User: What surface does this nanobody cover on Gar1, an archaeal component of the H/ACA RNA-protein complex?

Target: MNSHKRIRLLGAIQEIAFDGKYVVRATFAPNIGMSVLDNRKRVIGRVKRVFGPVNTPFVSIEPVDNYRLPDVVGKQVYVEGVDEHAKTKRRNG

Starting nanobody: EVQLVESGGGLVQPGGSLRLSCAASGRTFSTLMMGWFRQAPGQEREFVALIFWRRGSTDYSDSAKGRFTISRDNAKNTVYLQMNSLKPEDTGVYFCAAFPVTKGSKDYWGQGTQVTVSS

A model of the two together, with the target as the first chain:
């Protein structure tokens, strides 16, 4: 494995949306698809949407199947960093 | 398509109060949350307050806590920001925003209303 995982605080879950996704007011804008962890380093979901202003990003997280948090609102969540050297397609002149 | 119209801004002295309104119109669909953001000259737009539509839960910036209250009127698709104990540092253009539930939907922003806190 050629990548080092970095774990960075994303923020606290503020709400469970109508569609079941978790919403976080984040300290930075993560990439879509990044794994989201709880404070015990369990993967609890993936980043699905990043929205809002650049300096105040909001993040919508798709929870993994069968994951249940009794009191998810208020819990801090983290983003696990870089996937393996997946190719990034760019259109540069 | 959704249009957001802010109102209620103005000139007020320090320690005063203002109540902002944000009316949503047009083609509306399930809203995840609505909120207020502000921008002072030469600064980036900053978060002030938000309210989640499902449960009505709220969140505030540190500078707004204890002084500002966000609330809503579901029947009118309107949110309000009651601003008390205003300080000169609250001066700026206040923008309303609406964030839909649907993945891939764009965020909606109003044109802003000016709040000036000055002696």
């Amino acid at each position: 494995m050629n990548s080092h995982k970095r774990i960075r605080l994303l923020g606290a879950i503020q709400e469970i949306a109508f569609d079941g996704k978790y919403v976080v007011r984040a300290t930075f804008a993560p990439n879509i698809g990044m794994s989201v962890l709880d404070n015990r380093k369990r993967v609890i979901g993936r980043v699905k949407r990043v929205f809002g202003p650049v300096n105040t990003p909001f993040v919508s997280i798709e929870p993994v199947d069968n994951y249940r948090l009794p009191d998810v609102v208020g819990k801090q969540v983290y983003v696990e960093g870089v996937d393996e050297h997946a190719k990034t397609k760019r259109r540069n002149g | 398509e959704v249009q957001l119209v802010e109102s209620g801004g103005g000139l007020v002295q320090p320690g005063g109060s203002l109540r902002l309104s944000c009316a949503a119109s047009g083609r509306t669909f399930s809203t995840l949350m609505m909120g207020w953001f502000r921008q002072a000259p030469g600064q980036e737009r900053e978060f002030v307050a938000l309210i989640f539509w499902r449960r009505g839960s709220t969140d505030y910036s540190d500078s707004a806590k204890g002084r500002f209250t966000i609330s809503r009127d579901n029947a009118k698709n309107t949110v309000y920001l009651q601003m008390n104990s205003l300080k000169p540092e609250d001066t700026g253009v206040y923008f309303c925003a609406a964030f839909p539930v649907t993945k891939g939907s764009k965020d909606y922003w109003g044109q802003g209303t000016q709040v000036t806190v000055s002696s």

Advisor: It covers a set of strands and adjoining loops, where hydrophobic side chains lie among charged ones. All structures and binding effects described here are computed predictions, not laboratory measurements. Numbering runs sequentially along each chain rather than following an antibody scheme.

User: Does mutating proline 100 to isoleucine and lysine 103 to proline, in CDR3, compromise recognition?

Advisor: No, predicted recognition is about the same, so the starting design remains the baseline. The backbone hydrogen bond from position 100 to target Arg49 goes, as does a glancing contact with target Lys48. Neither seems essential.

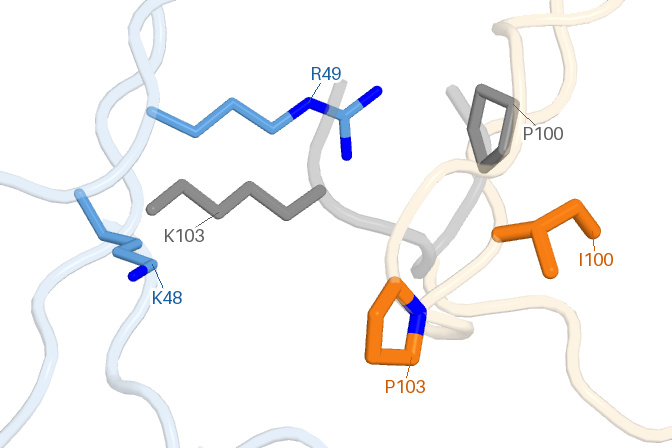
Proline 100 to isoleucine and lysine 103 to proline near target Lys48 and Arg49, with old side chains gray, new ones orange and target residues blue. Throughout, dashed lines are the polar contacts of just the one model drawn; the text counts only contacts that most of the models share.

User: Is the variant with aspartate 107 to glutamate worse than the baseline?

Advisor: No, it is predicted to bind better and becomes the baseline. This CDR3 residue keeps its hydrogen bond to the target's Gly52 backbone but gives up a salt bridge to Arg49 and packing against Phe51. Those contacts don't explain the gain.

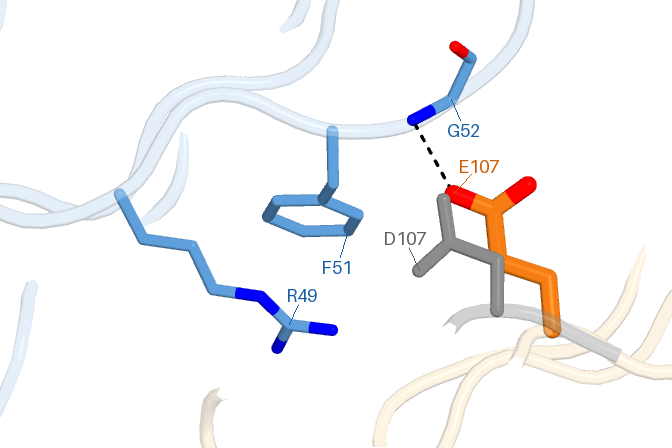
Aspartate 107 to glutamate, with target Arg49, Phe51 and Gly52.

User: Does it bind better with arginine 54 to leucine and glycine 104 to asparagine?

Advisor: No, modelled binding is similar, and neither is kept. In CDR2, Leu54 still rests against target Phe18 but cannot replace arginine's hydrogen bonds to the Ile16 and Ala17 backbone, suggesting these are dispensable. Position 104 makes no lasting contact either way.

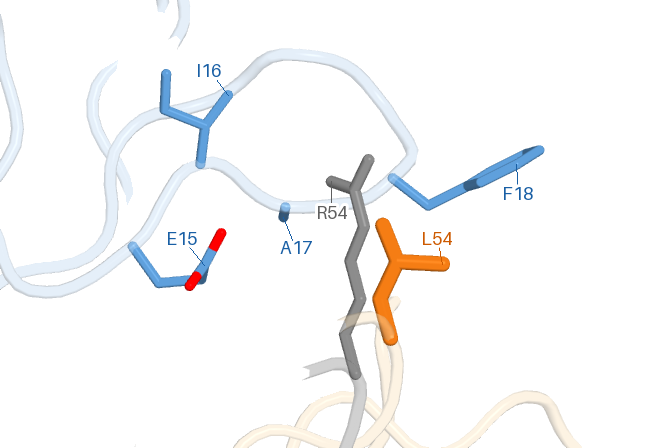
Arginine 54 to leucine, with target Glu15 through Phe18.

User: Tell me whether methionine 33 to leucine, lysine 103 to proline and serine 105 to alanine leave binding better or worse.

Advisor: Worse, by prediction, so the baseline stands. In CDR1, Met33 reaches target Phe51 and Phe58, whereas the shorter, branched leucine reaches only Phe51. Binder Glu107 also loses its hydrogen bond. These losses may outweigh Pro103's new packing against target Lys48 and Arg49, though no mutation is isolated.

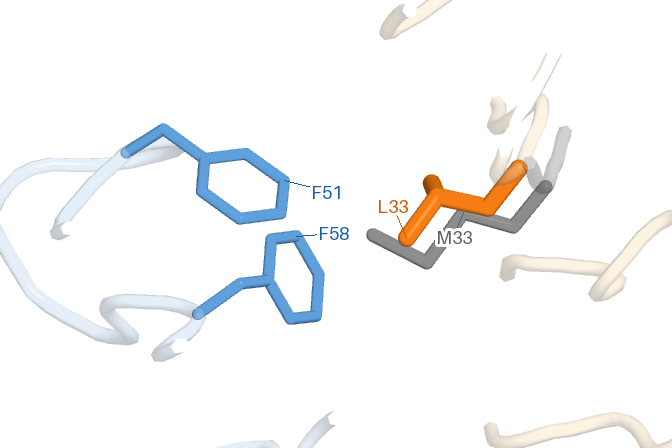
Methionine 33 to leucine, with target Phe51 and Phe58.

User: Does phenylalanine 99 to leucine, in CDR3, compromise recognition?

Advisor: Yes, predicted recognition falls sharply, and Phe99 stays. Leucine still touches target Phe51, but surrounding contacts shift: some form, while binder Leu32 leaves Phe51 and binder Val101 leaves target Asp19. The aromatic ring may help seat the loops.

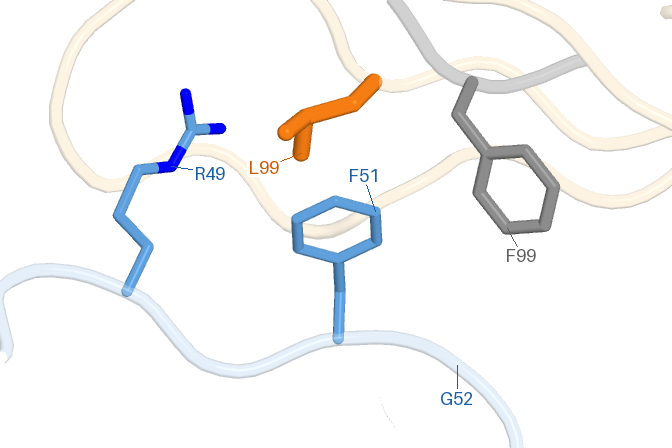
Phenylalanine 99 to leucine, with target Arg49, Phe51 and Gly52.

User: Is lysine 103 to proline alone worse than the baseline?

Advisor: No, predicted binding is comparable, and the baseline is unchanged. Lysine only grazes target Lys48 and Arg49, and proline still grazes Arg49, so little appears to depend on this side chain.

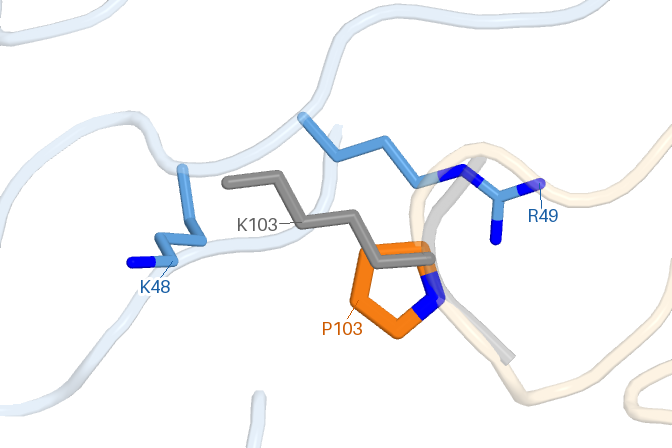
Lysine 103 to proline, with target Lys48 and Arg49.

User: Does it bind better with methionine 33 to phenylalanine and aspartate 59 to glutamine?

Advisor: No, it is predicted to be far worse, and both are dropped. The variant has no reliable placement on Gar1, so its contacts are unknown. In CDR2, Asp59 pairs with target Arg25 and hydrogen-bonds to Gln14. Removing its charge could matter, but this round cannot separate that from enlarging residue 33.

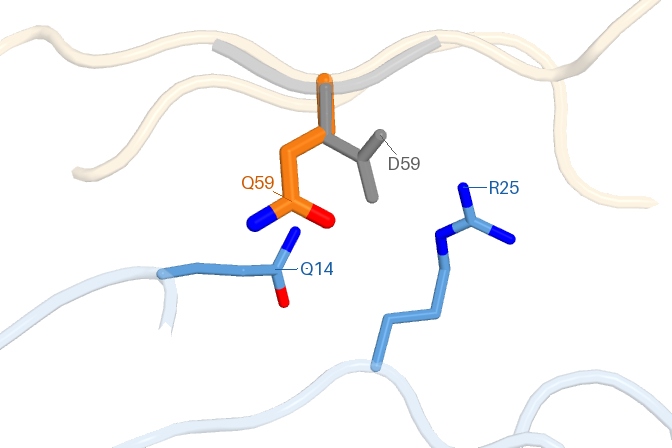
Aspartate 59 to glutamine, overlaid on the baseline pose near target Gln14 and Arg25.

User: Do phenylalanine 52 to serine, arginine 54 to serine and glutamate 107 to glutamine leave binding better or worse?

Advisor: Far worse in the prediction, with no dependable binding arrangement, so none is kept. In the baseline, CDR2's Phe52 lies across target Gln14, Glu15 and Val23, and binder Arg54 against target Phe18. Small serines plausibly leave that surface uncovered, though the lost charge at 107 may contribute.

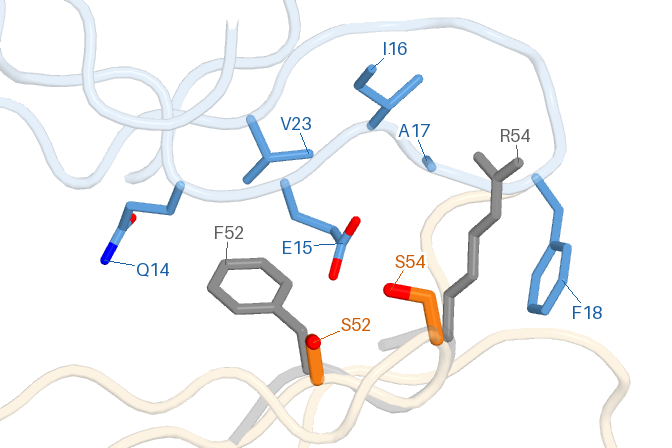
Arginine 54 and phenylalanine 52 to serine, overlaid on the baseline pose near target Gln14 through Phe18 and Val23.

User: Do serine 57 to arginine, glycine 104 to aspartate and serine 105 to alanine compromise recognition?

Advisor: No, predicted recognition improves, and all three enter the baseline. In CDR2, serine's hydrogen bond to target Glu15 becomes a salt bridge, and the longer arginine also reaches target Val73. Positions 104 and 105 hardly engage Gar1, making Arg57 the likeliest contributor, though unproven.

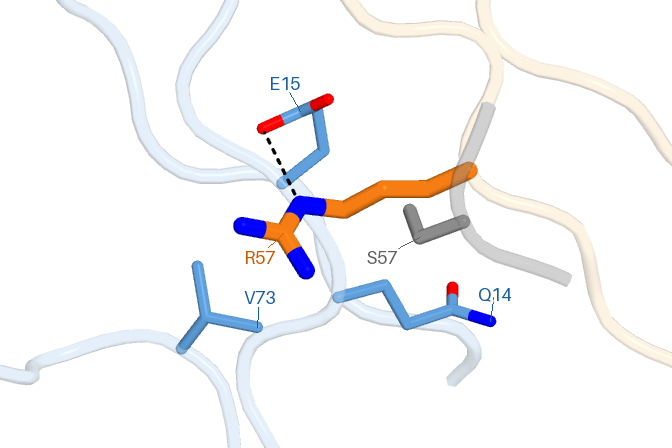
Serine 57 to arginine, with target Gln14, Glu15 and Val73.

User: Is the variant with arginine 57 to serine and proline 100 to isoleucine worse?

Advisor: Yes, computed binding is worse, so the baseline holds. Ser57 merely brushes target Gln14, losing Glu15 and Val73, and Ile100 loses the backbone bond to target Arg49. Since Ile100 is tolerated in the first round, suspicion falls on removing the arginine.

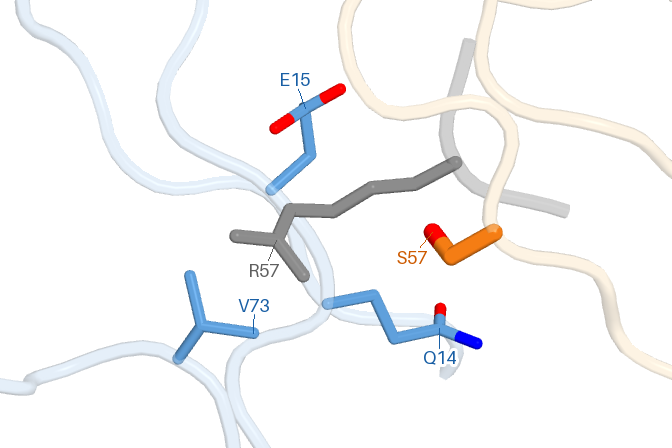
Arginine 57 to serine, with target Gln14, Glu15 and Val73.

User: Does it bind better with leucine 32 to isoleucine, phenylalanine 52 to arginine and valine 101 to isoleucine?

Advisor: No, predicted binding is much worse, and all are discarded. The complex is too uncertain to read contacts from. Arginine may substitute poorly for a flat ring over target Val23, but the other mutations could disturb Leu32's fit against target Ala17, Val23 and Phe51, or Val101's against target Asp19.

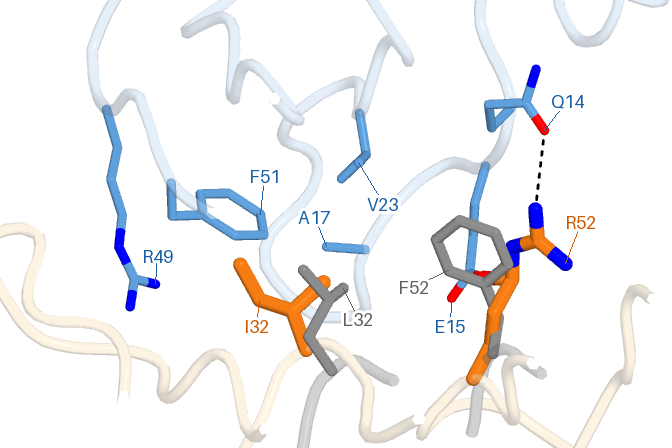
Phenylalanine 52 to arginine and leucine 32 to isoleucine, with target Glu15, Ala17, Val23 and Phe51.

User: Tell me whether leucine 32 to aspartate and methionine 33 to phenylalanine leave binding better or worse.

Advisor: Better, as modelled, and both join the baseline. Asp32 stays against target Ala17 and trades its other packing for a hydrogen bond to the Phe18 backbone. Phe33 keeps target Phe51 and Phe58 and adds Val23, perhaps covering what leucine vacates. The earlier setback with Phe33 may therefore reflect Gln59, or crowding beside Leu32.

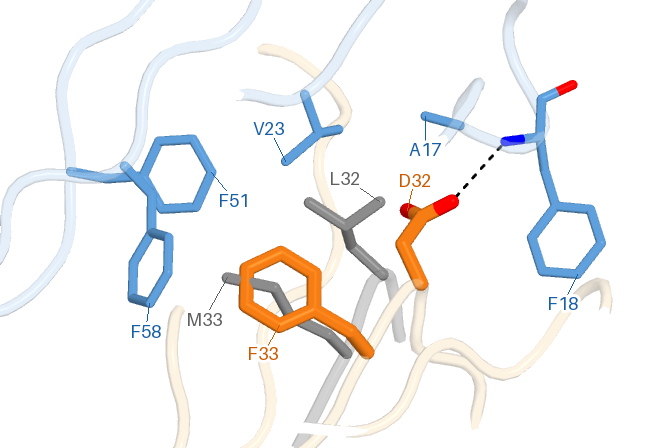
Leucine 32 to aspartate and methionine 33 to phenylalanine, with target Ala17, Phe18, Val23, Phe51 and Phe58.

User: Do aspartate 59 to threonine and threonine 102 to serine compromise recognition?

Advisor: Yes, predicted recognition suffers, and neither is kept. Thr59 still hydrogen-bonds to target Gln14 but loses the Arg25 salt bridge. In CDR3, Ser102 swaps a bond to target Arg49 for bonds to Phe18 and Asp19. Both variants that neutralize position 59 fare worse, suggesting its charge matters, though neither isolates it.

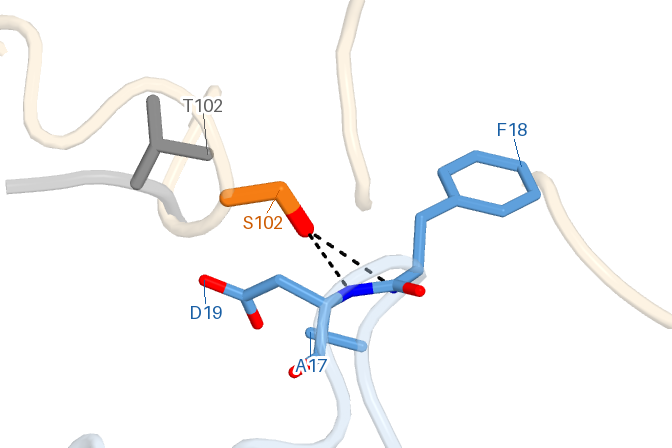
Threonine 102 to serine, with target Ala17, Phe18 and Asp19.

User: Is the variant with tryptophan 53 to leucine and proline 100 to isoleucine worse?

Advisor: No, it is expected to bind better and becomes the baseline. Contact between CDR2's position 53 and target Phe18 disappears, as does the bond from 100 to target Arg49. Meanwhile binder Ala105 settles against target Arg49 and Phe51, and binder Asp59 against target Gln14. The benefit may be indirect, through loop repositioning.

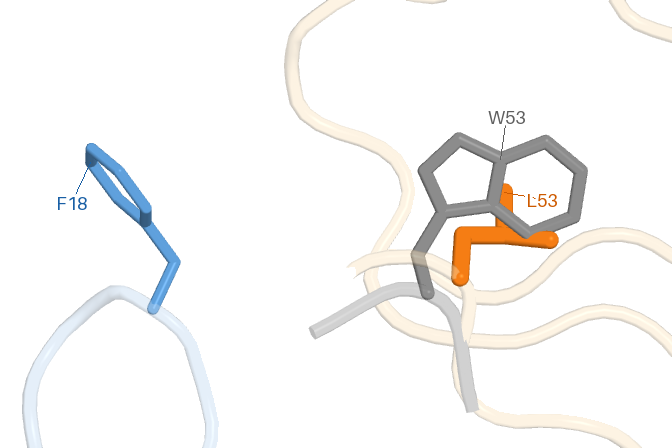
Tryptophan 53 to leucine, with target Phe18.

User: Does it bind better with arginine 55 to glutamate, in CDR2?

Advisor: No, predicted binding is about the same, and Arg55 stays. A salt bridge with target Glu15 gives way to neighboring negative charges. That would normally be unfavorable, so the contacts don't account for the tolerance.

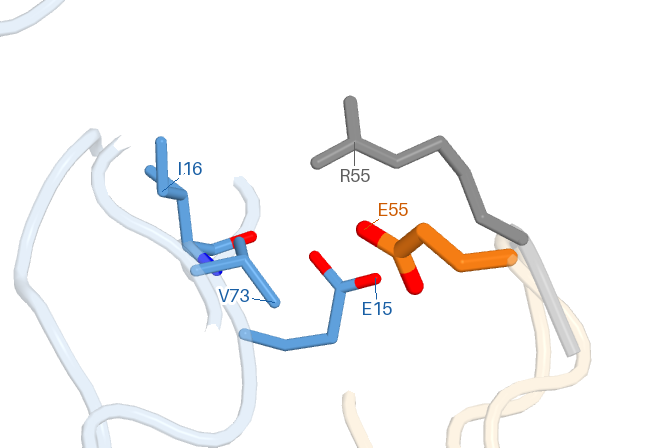
Arginine 55 to glutamate, with target Glu15, Ile16 and Val73.

User: Do aspartate 32 to tyrosine and phenylalanine 52 to tyrosine leave binding better or worse?

Advisor: Much worse, by prediction, so both are dropped. Tyr32 touches target Ala17 and Phe18 but lacks the backbone hydrogen bond. Tyr52 keeps phenylalanine's partners, while binder Asp59 loses its hold on target Gln14. Either bulk at 32 or the added hydroxyl at 52 could be responsible.

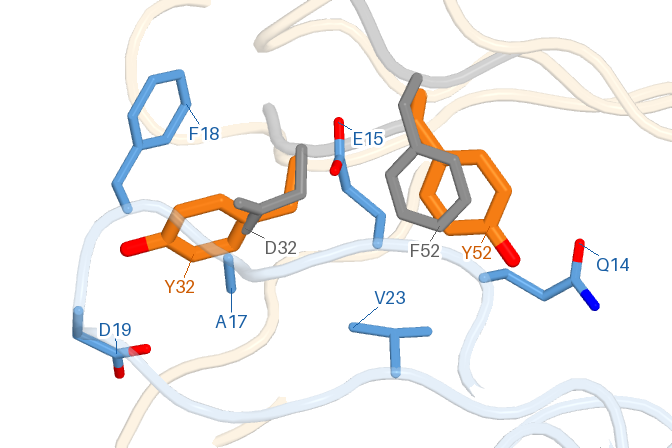
Phenylalanine 52 and aspartate 32 to tyrosine, with target Gln14, Glu15, Ala17, Phe18 and Val23.

User: Do phenylalanine 52 to serine and aspartate 104 to valine compromise recognition?

Advisor: Yes, the predicted loss is large, and the baseline stands. Ser52 hydrogen-bonds to target Glu15 but no longer reaches Gln14 or Val23. Binder Asp32 and Asp59 lose hydrogen bonds, and Phe33 leaves target Phe51. With position 104 scarcely in contact, the missing ring is the likelier cause.

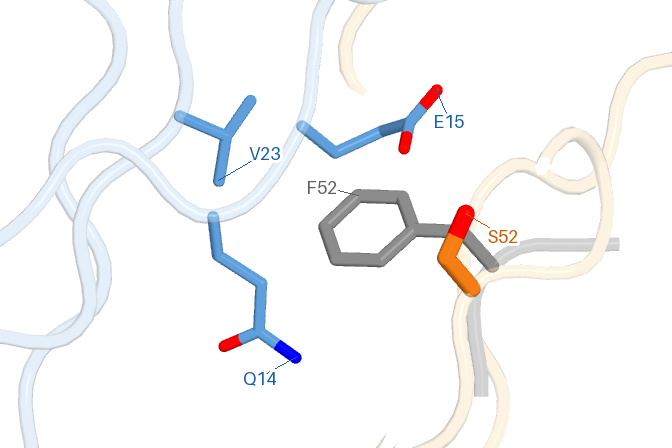
Phenylalanine 52 to serine, with target Gln14, Glu15 and Val23.

User: Which design is best overall?

Advisor: The current baseline, predicted to bind far better than the start, in a confidently modelled complex. It carries Asp32, Phe33, Leu53, Arg57, Ile100, Asp104, Ala105 and Glu107.

Final nanobody: EVQLVESGGGLVQPGGSLRLSCAASGRTFSTDFMGWFRQAPGQEREFVALIFLRRGRTDYSDSAKGRFTISRDNAKNTVYLQMNSLKPEDTGVYFCAAFIVTKDAKEYWGQGTQVTVSS

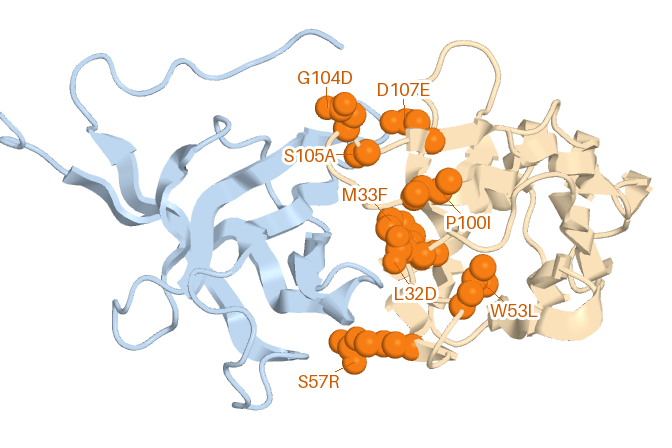
The final complex, with Gar1 pale blue, the nanobody pale orange and mutated side chains as orange spheres.

User: What does this target want from a binder?

Advisor: The predictions favor aromatic cover of the target's hydrophobic Val23, Phe51 and Phe58, supplied by binder Phe33, Phe52 and Phe99. The evidence is cleanest for Phe99, which is mutated alone. Framework Phe37, Phe47 and Trp109 extend the packing toward target Pro53 and Thr56 but are untested.

Around that core, they favor binder Asp32 at the target's Phe18 backbone, Asp59 opposite target Arg25, and Glu107 at the target's Gly52 backbone. A long arginine suits position 57, although in the final model it meets target Val73 and the Gln14 backbone rather than Glu15. Binder positions 55 and 103 look more permissive.

The predictions argue against leucine at 99 and, from combined mutations only, against replacing Phe52, neutralizing Asp59, or placing leucine at 33 or tyrosine at 32.